The target is an antitoxin Xre/MbcA/ParS-like toxin-binding domain-containing protein from Pseudomonadota.

Target sequence: MTTVSGIKPQTTDRALLGKAVVNAGKAMGLTQADVAEIVGRNRSGLIRDGIGPSSKAGELALLLIRLYRSVYALVGGDEDAMQHWLNTENRYFSDVPRELVRSAEGLVRVLYYLDAMRGKI

Starting nanobody, numbered sequentially along the chain: QVQLQESGGGLVQAGGSLRLSCAASGSISSLDDMGWYRQAPGKEREFVATITYGDITNYADSVKGRFTISRDNAKNTVYLQMNSLKPEDTAVYYCAVWSISSIRGGGGPDYWGQGTQVTVSS

Structure prediction before any mutation:
Amino acid sequence: MTTVSGIKPQTTDRALLGKAVVNAGKAMGLTQADVAEIVGRNRSGLIRDGIGPSSKAGELALLLIRLYRSVYALVGGDEDAMQHWLNTENRYFSDVPRELVRSAEGLVRVLYYLDAMRGKI
Amino acid sequence: QVQLQESGGGLVQAGGSLRLSCAASGSISSLDDMGWYRQAPGKEREFVATITYGDITNYADSVKGRFTISRDNAKNTVYLQMNSLKPEDTAVYYCAVWSISSIRGGGGPDYWGQGTQVTVSS
Repeated sequence: MTTVSGIKPQTTDRALLGKAVVNAGKAMGLTQADVAEIVGRNRSGLIRDGIGPSSKAGELALLLIRLYRSVYALVGGDEDAMQHWLNTENRYFSDVPRELVRSAEGLVRVLYYLDAMRGKI
Repeated sequence: QVQLQESGGGLVQAGGSLRLSCAASGSISSLDDMGWYRQAPGKEREFVATITYGDITNYADSVKGRFTISRDNAKNTVYLQMNSLKPEDTAVYYCAVWSISSIRGGGGPDYWGQGTQVTVSS
């Protein structure tokens, strides 16, 4: 007898977030190892088990996905342009954004800049 | 796979308020981001607001303090409360969804609504 409720466990959300953050990282030129380091997970655990959305790693993963979306908007959706932007020293930061986002503080700095750019008019 | 239906637009005097709604149907997840864009005549579509998992919000500078985005996940509906409206807010407002399952090399909004007109008279 098939149950009518059809339980959808939280593990579906874990898998979705884990896949999404790896894909966002790839689009930005970040390896799976880079993504794992940024979110505070080991690479094999990230790939195998995903990330719980309400965990600390989940919060960082959502910020990294937001970074991807913000850079996409800035450069018009070209992956090469996204990677170029991330790898090029930015005068506002006096630093390379890809290196800044390796720390939570740097990630937030870059996100704040991108939000300000999006909010201008 | 996701259909978006906006409602709540209309004509309002400057200083007034409107509340827009956007109902999402189909394959939508609480992990998806939802948001609002707007397009005034002769202008490019511009960002207004987003809401993400955990109800984290972001706003365009031009609407901060006047507009509030919120979401009811049980109804798969996002709202935009627009207060202290100005003639400059006149535009077609579009609901947008970024699907978490569609993240790959094309990262803009994956789905758009048909738009709802907001007209603010002076």

All the structures and binding effects described here are computed, and none has been measured.

The first mutant changes Ile103 to Pro in the binder's CDR3. The isoleucine lies against target Ala20, Asn23, Ala24, Ile65 and Tyr68, and its backbone hydrogen bonds to Asn23. The mutation is predicted to impair binding, so the starting design remains the template, the best design so far. The mutant cannot be placed reliably on the target, perhaps because proline restricts the backbone and lacks an amide hydrogen.

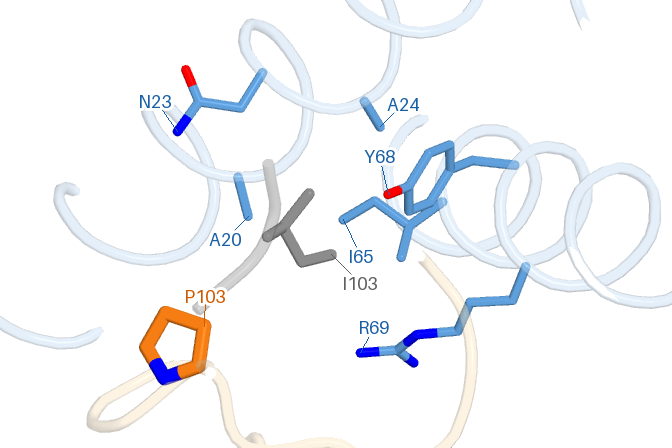
Ile103 to Pro overlaid on the earlier pose, with the old side chain gray, the new one orange and target residues, including Ala20, Asn23 and Tyr68, blue. These views use one predicted model apiece and draw its polar contacts as dashes; the text goes by what most predictions agree on, which may be fewer bonds.

Ser29 to Arg alters a CDR1 residue that only grazes target Asp13. Predicted affinity rises, and this becomes the template. The arginine forms a salt bridge with Asp13 and hydrogen bonds to the backbone of target Thr11, so its length and positive charge probably both help.

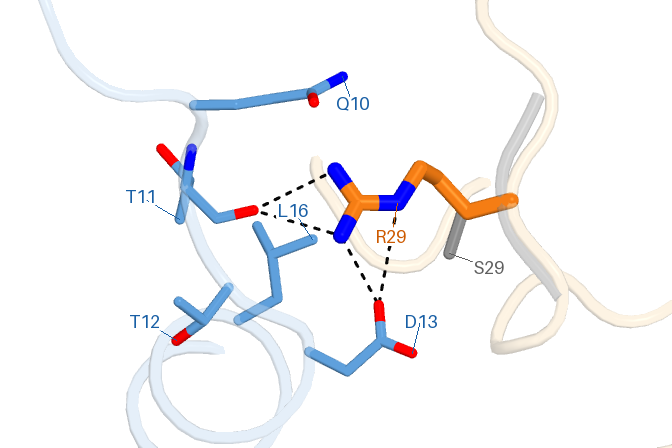
Ser29 to Arg beside target Thr11, Asp13 and Leu16.

Ile103 to Gly removes the side chain that now meets target Ala20, Asn23, Ala24 and Tyr68. This is predicted to be neutral and is not kept. The backbone at 103 bonds to Asn23 instead of Tyr68, and binder Tyr53 and Gly107 lose their hydrogen bonds to the target. New packing of binder Asp33 on target Arg69, and of binder Ile100 on target Leu17, may compensate.

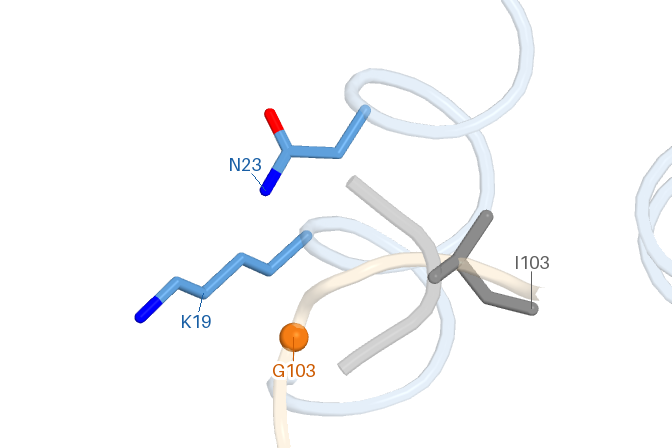
Ile103 to Gly near target Lys19 and Asn23, with the old binder overlaid on the new pose.

In CDR2, Tyr59 to Asn replaces a residue with no lasting target contact. Predicted affinity hardly moves, and the tyrosine stays. Asparagine finds no steady partner either, which likely explains the indifference.

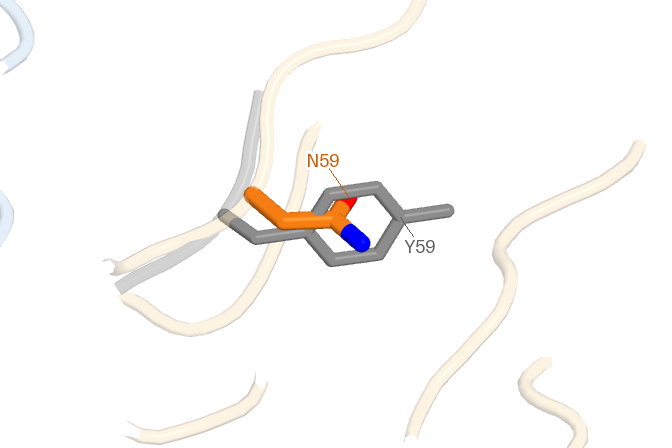
Tyr59 to Asn, with no target residue close enough to draw.

Arg104 to Pro changes a CDR3 residue resting on target Asn23. The computed effect is neutral, leaving the template as it is. Proline keeps that contact and gains a backbone hydrogen bond to target Tyr68, while binder Ile103 and Gly107 lose theirs. Ile103 shifts its contacts toward target Asn23 and Ile65, so gains and losses seem to cancel.

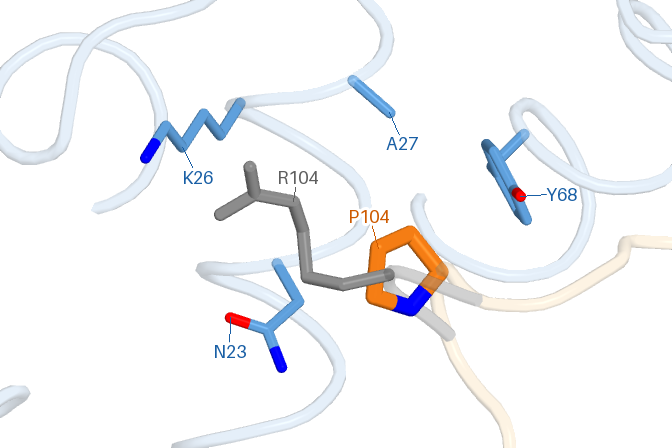
Arg104 to Pro with target Asn23, Lys26, Ala27 and Tyr68.

Arg104 to Asn puts a small amide at the same spot against target Asn23. This mutant is predicted to bind more tightly and takes over as the template. Asparagine touches Asn23 just as arginine does, so the contacts do not explain the gain.

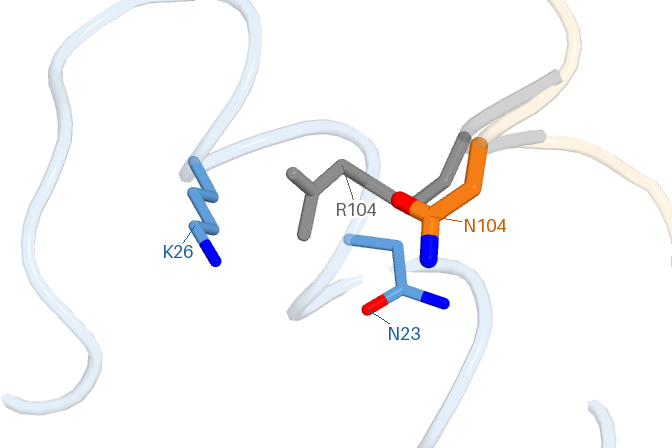
Arg104 to Asn beside target Asn23 and Lys26.

Ile103 to Tyr brings an aromatic ring to the position facing target Ala20, Asn23, Ala24 and Tyr68. Predicted affinity falls sharply, and the mutation is dropped. No dependable binding pose emerges. Since glycine is tolerated here, excess bulk is the likely problem.

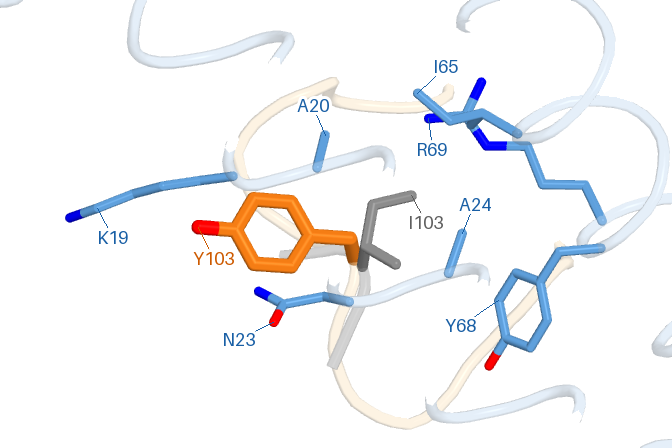
Ile103 to Tyr among target Ala20, Asn23, Ala24, Ile65 and Tyr68.

A CDR2 double mutant combines Thr52 to Glu with Asn58 to Lys. The threonine has no steady contact, while the asparagine touches and hydrogen bonds to target Asp115. The pair is computed to be favorable, and both join the template. Glu52 forms a salt bridge with target Arg66, and Lys58 forms one with Asp115. Lys58 also sits near the like charge of Arg66, a repulsion that Glu52 may soften. Charge matching probably helps, but neither mutation can be credited alone.

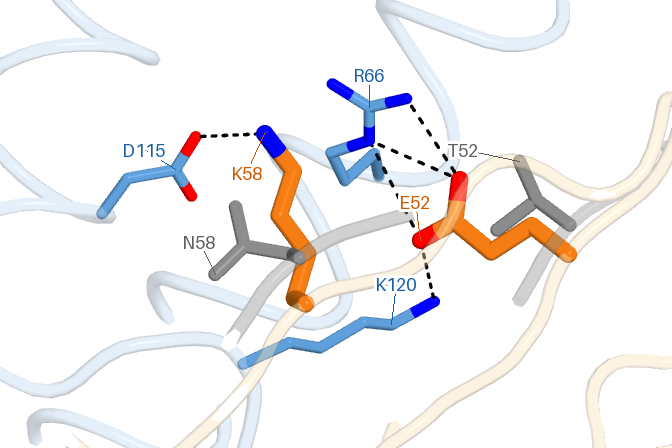
Thr52 to Glu and Asn58 to Lys with target Arg66, Asp115 and Lys120.

Ser99 to Leu enlarges a CDR3 residue that just brushes target Arg69. It is predicted to be neutral and is not carried forward. Leu99 hydrogen bonds to Arg69 through its backbone, but the larger side chain appears to find nothing to pack against.

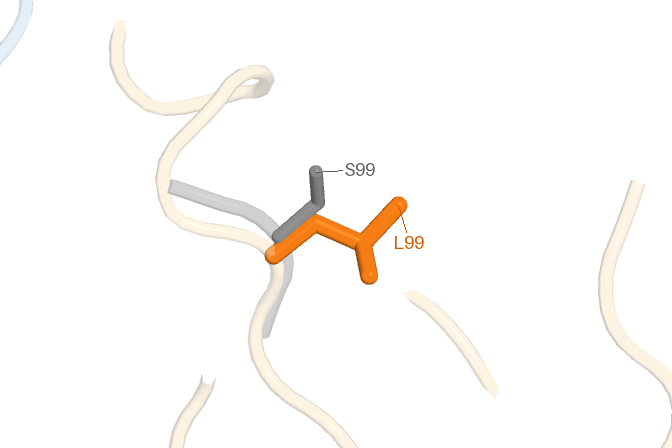
Ser99 to Leu, with no target residue close enough to draw.

Tyr53 to Leu replaces a CDR2 ring that lies against target Pro53 and Leu62 and hydrogen bonds to target Ser54. The change is predicted to be strongly deleterious, so tyrosine stays. Leucine keeps only the Leu62 contact, and binder Ile100 also loses target Leu16. The patch seems to need the reach of the ring, its hydroxyl, or both.

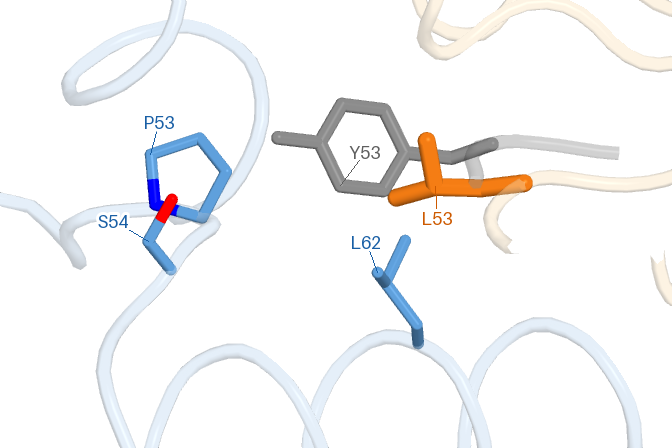
Binder Tyr53 to Leu facing target Pro53, Ser54 and Leu62.

Gly107 to Val adds a side chain where the CDR3 backbone hydrogen bonds to target Tyr68. The mutant is predicted to bind far more weakly and is set aside. Its position on the target is uncertain, but a branched residue may crowd the helix or forbid a backbone shape that glycine allows.

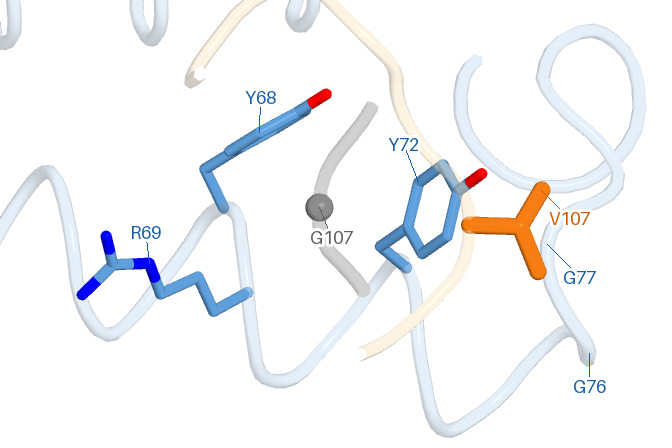
Gly107 to Val overlaid on the earlier pose, near target Tyr68, Arg69 and Tyr72.

Leu31 to Lys in CDR1 comes together with Gly106 to Leu in CDR3. Leu31 rests on target Asp13 and Pro53, while Gly106 skims target Tyr68, Tyr72 and Glu79. The combination is computed to be highly unfavorable, and neither is kept. Without a trustworthy pose, the cause could be a charge at a packing position, lost loop flexibility, or both.

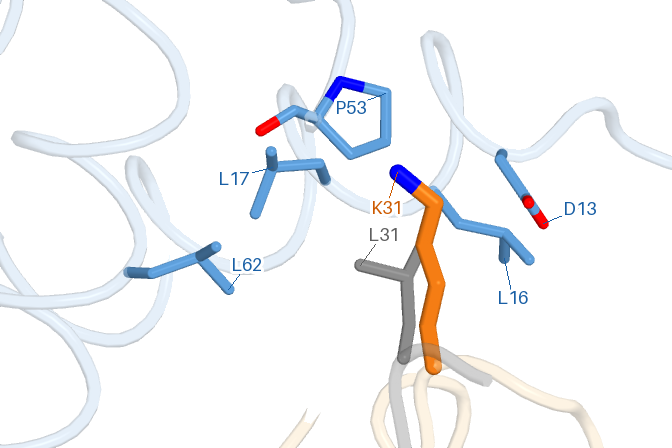
Leu31 to Lys overlaid on the earlier pose, near target Asp13, Leu16 and Pro53.

Gly107 to Thr places a polar side chain on the backbone that bonds to target Tyr68. Predicted affinity falls steeply, and the template keeps its glycine. The backbones of Thr107 and binder Gly106 now bond to target Tyr72 instead, suggesting a displaced loop. Threonine branches like valine, so shape probably matters more here than polarity.

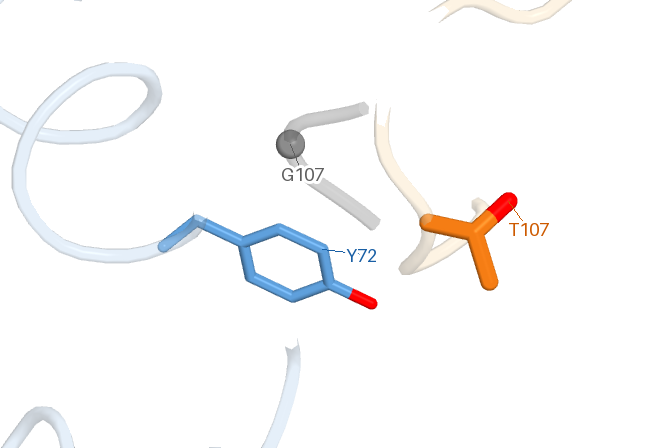
Gly107 to Thr beside target Tyr72, with the old binder overlaid on the new pose.

The next mutant pairs Tyr53 to Phe with Trp98 to Phe. The tyrosine contacts target Pro53, Ser54 and Leu62, and the CDR3 tryptophan leans on target Arg69. Together they are predicted to impair binding and are not adopted. Both new rings keep their packing partners, but the hydrogen bond to Ser54 disappears, as it does with leucine. That loss is a plausible cause, though the smaller ring at 98 may contribute.

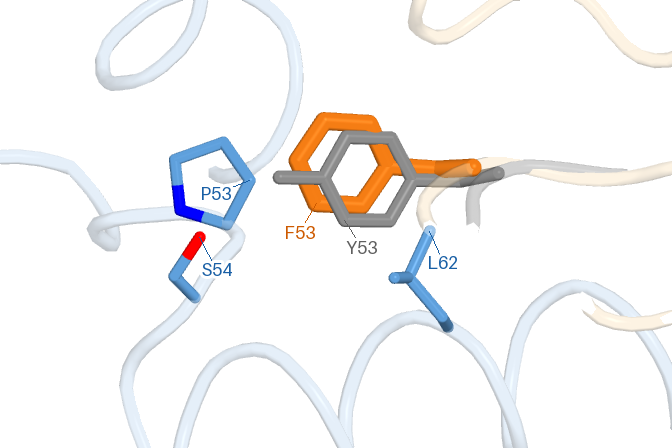
Binder Tyr53 to Phe with target Pro53, Ser54 and Leu62.

Ile100 to Leu and Ser101 to Tyr change neighbors in CDR3. The isoleucine sits on target Leu16 and Ala20, and the serine only just reaches Leu16. This mutant is predicted to bind much more weakly, so the template stands. Leu100 adds target Ile65 to its partners and Tyr101 settles against Leu16, which leaves the loss unexplained by contacts.

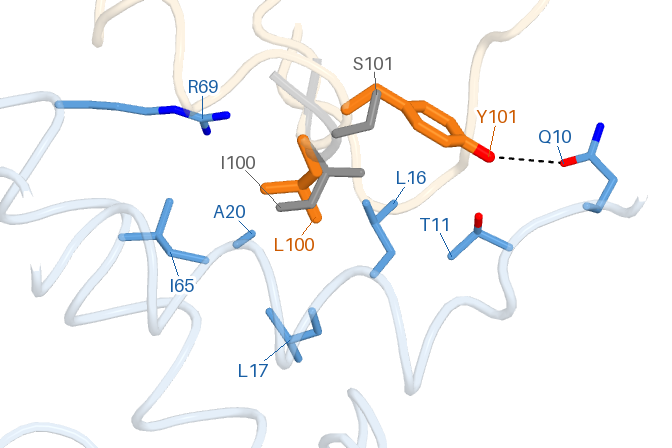
Ile100 to Leu and Ser101 to Tyr near target Leu16, Ala20 and Ile65.

Ile100 to Leu then appears with Ser99 to Glu, replacing the residues that touch target Leu16 and Ala20 and, faintly, Arg69. Predicted affinity is about unchanged, and neither is retained. Glu99 remains marginal to Arg69, Leu100 adds target Leu17 and Ile65, and binder Ile103 trades target Ala24 for Ile65. Leucine thus seems tolerable, which points to Tyr101 as the likelier problem in the previous mutant.

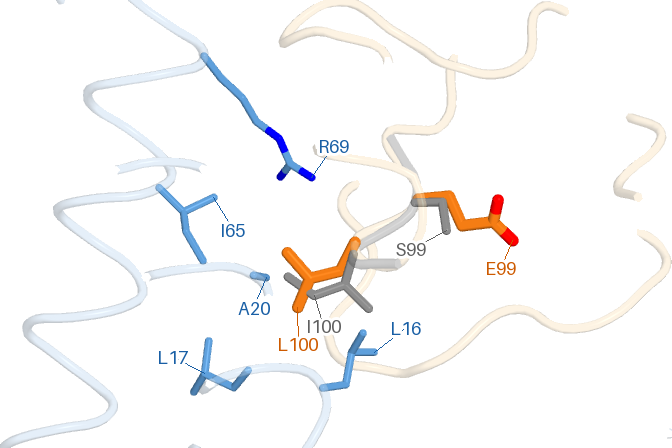
Ser99 to Glu and Ile100 to Leu near target Leu16, Leu17, Ala20, Ile65 and Arg69.

Thr50 to Leu in CDR2 is combined with Ile103 to Val. The threonine has no stable target partner, while the isoleucine meets target Ala20, Asn23, Ala24 and Tyr68. The result is computed to be unfavorable, and both are dropped. Leu50 grazes target Arg118, and Val103 no longer reaches Asn23. Because glycine at 103 is tolerated, the shorter side chain cannot simply be blamed, and either mutation may be responsible.

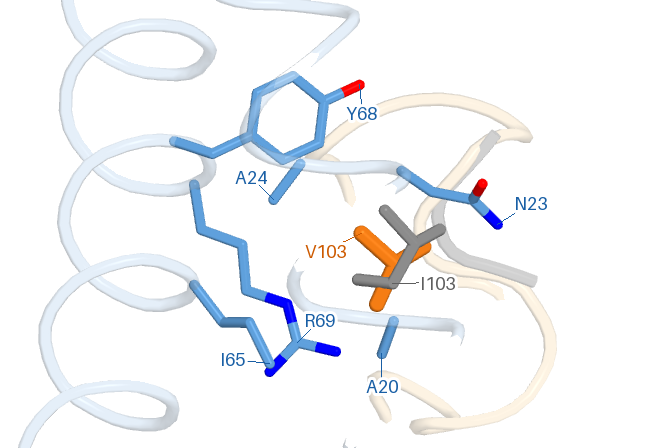
Ile103 to Val among target Ala20, Asn23, Ala24 and Tyr68.

The best design carries Ser29 to Arg, Thr52 to Glu, Asn58 to Lys and Arg104 to Asn. It is predicted to bind far more tightly than the starting nanobody, with a confidently modelled interface.

Final sequence: QVQLQESGGGLVQAGGSLRLSCAASGSIRSLDDMGWYRQAPGKEREFVATIEYGDITKYADSVKGRFTISRDNAKNTVYLQMNSLKPEDTAVYYCAVWSISSINGGGGPDYWGQGTQVTVSS

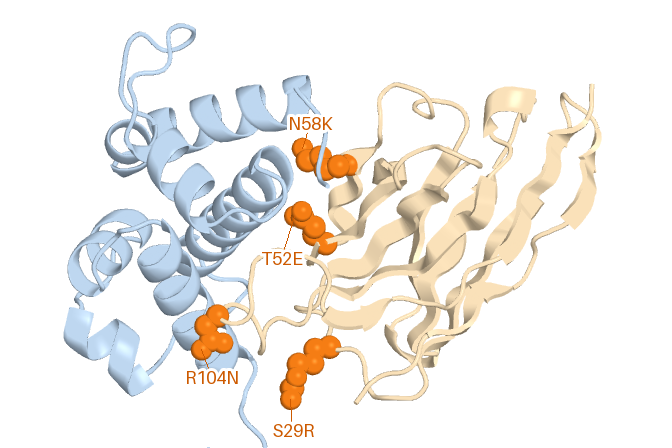
The final complex, with the target pale blue, the binder pale orange and the side chains that differ from the start as orange spheres.

Against this target, the predictions favor complementary charges around a snug nonpolar contact. Binder Asp33 and Glu52 pair with target Arg69 and Arg66, respectively, and binder Lys58 pairs with target Asp115. Arginine is favored at binder position 29, although in the final model it lies against target Leu16 without the salt bridge to Asp13. Asparagine is favored at 104 for reasons the contacts do not reveal.

The packing comes from aliphatic side chains at binder positions 31, 100 and 103, Trp98 against target Arg69, and a tyrosine at 53 that also hydrogen bonds to target Ser54. The predictions favor keeping that tyrosine and Gly107. They argue against proline or tyrosine at 103, branched residues at 107, Lys31 combined with Leu106, and probably tyrosine at 101, while the changes tried at 59 and 99 make little difference.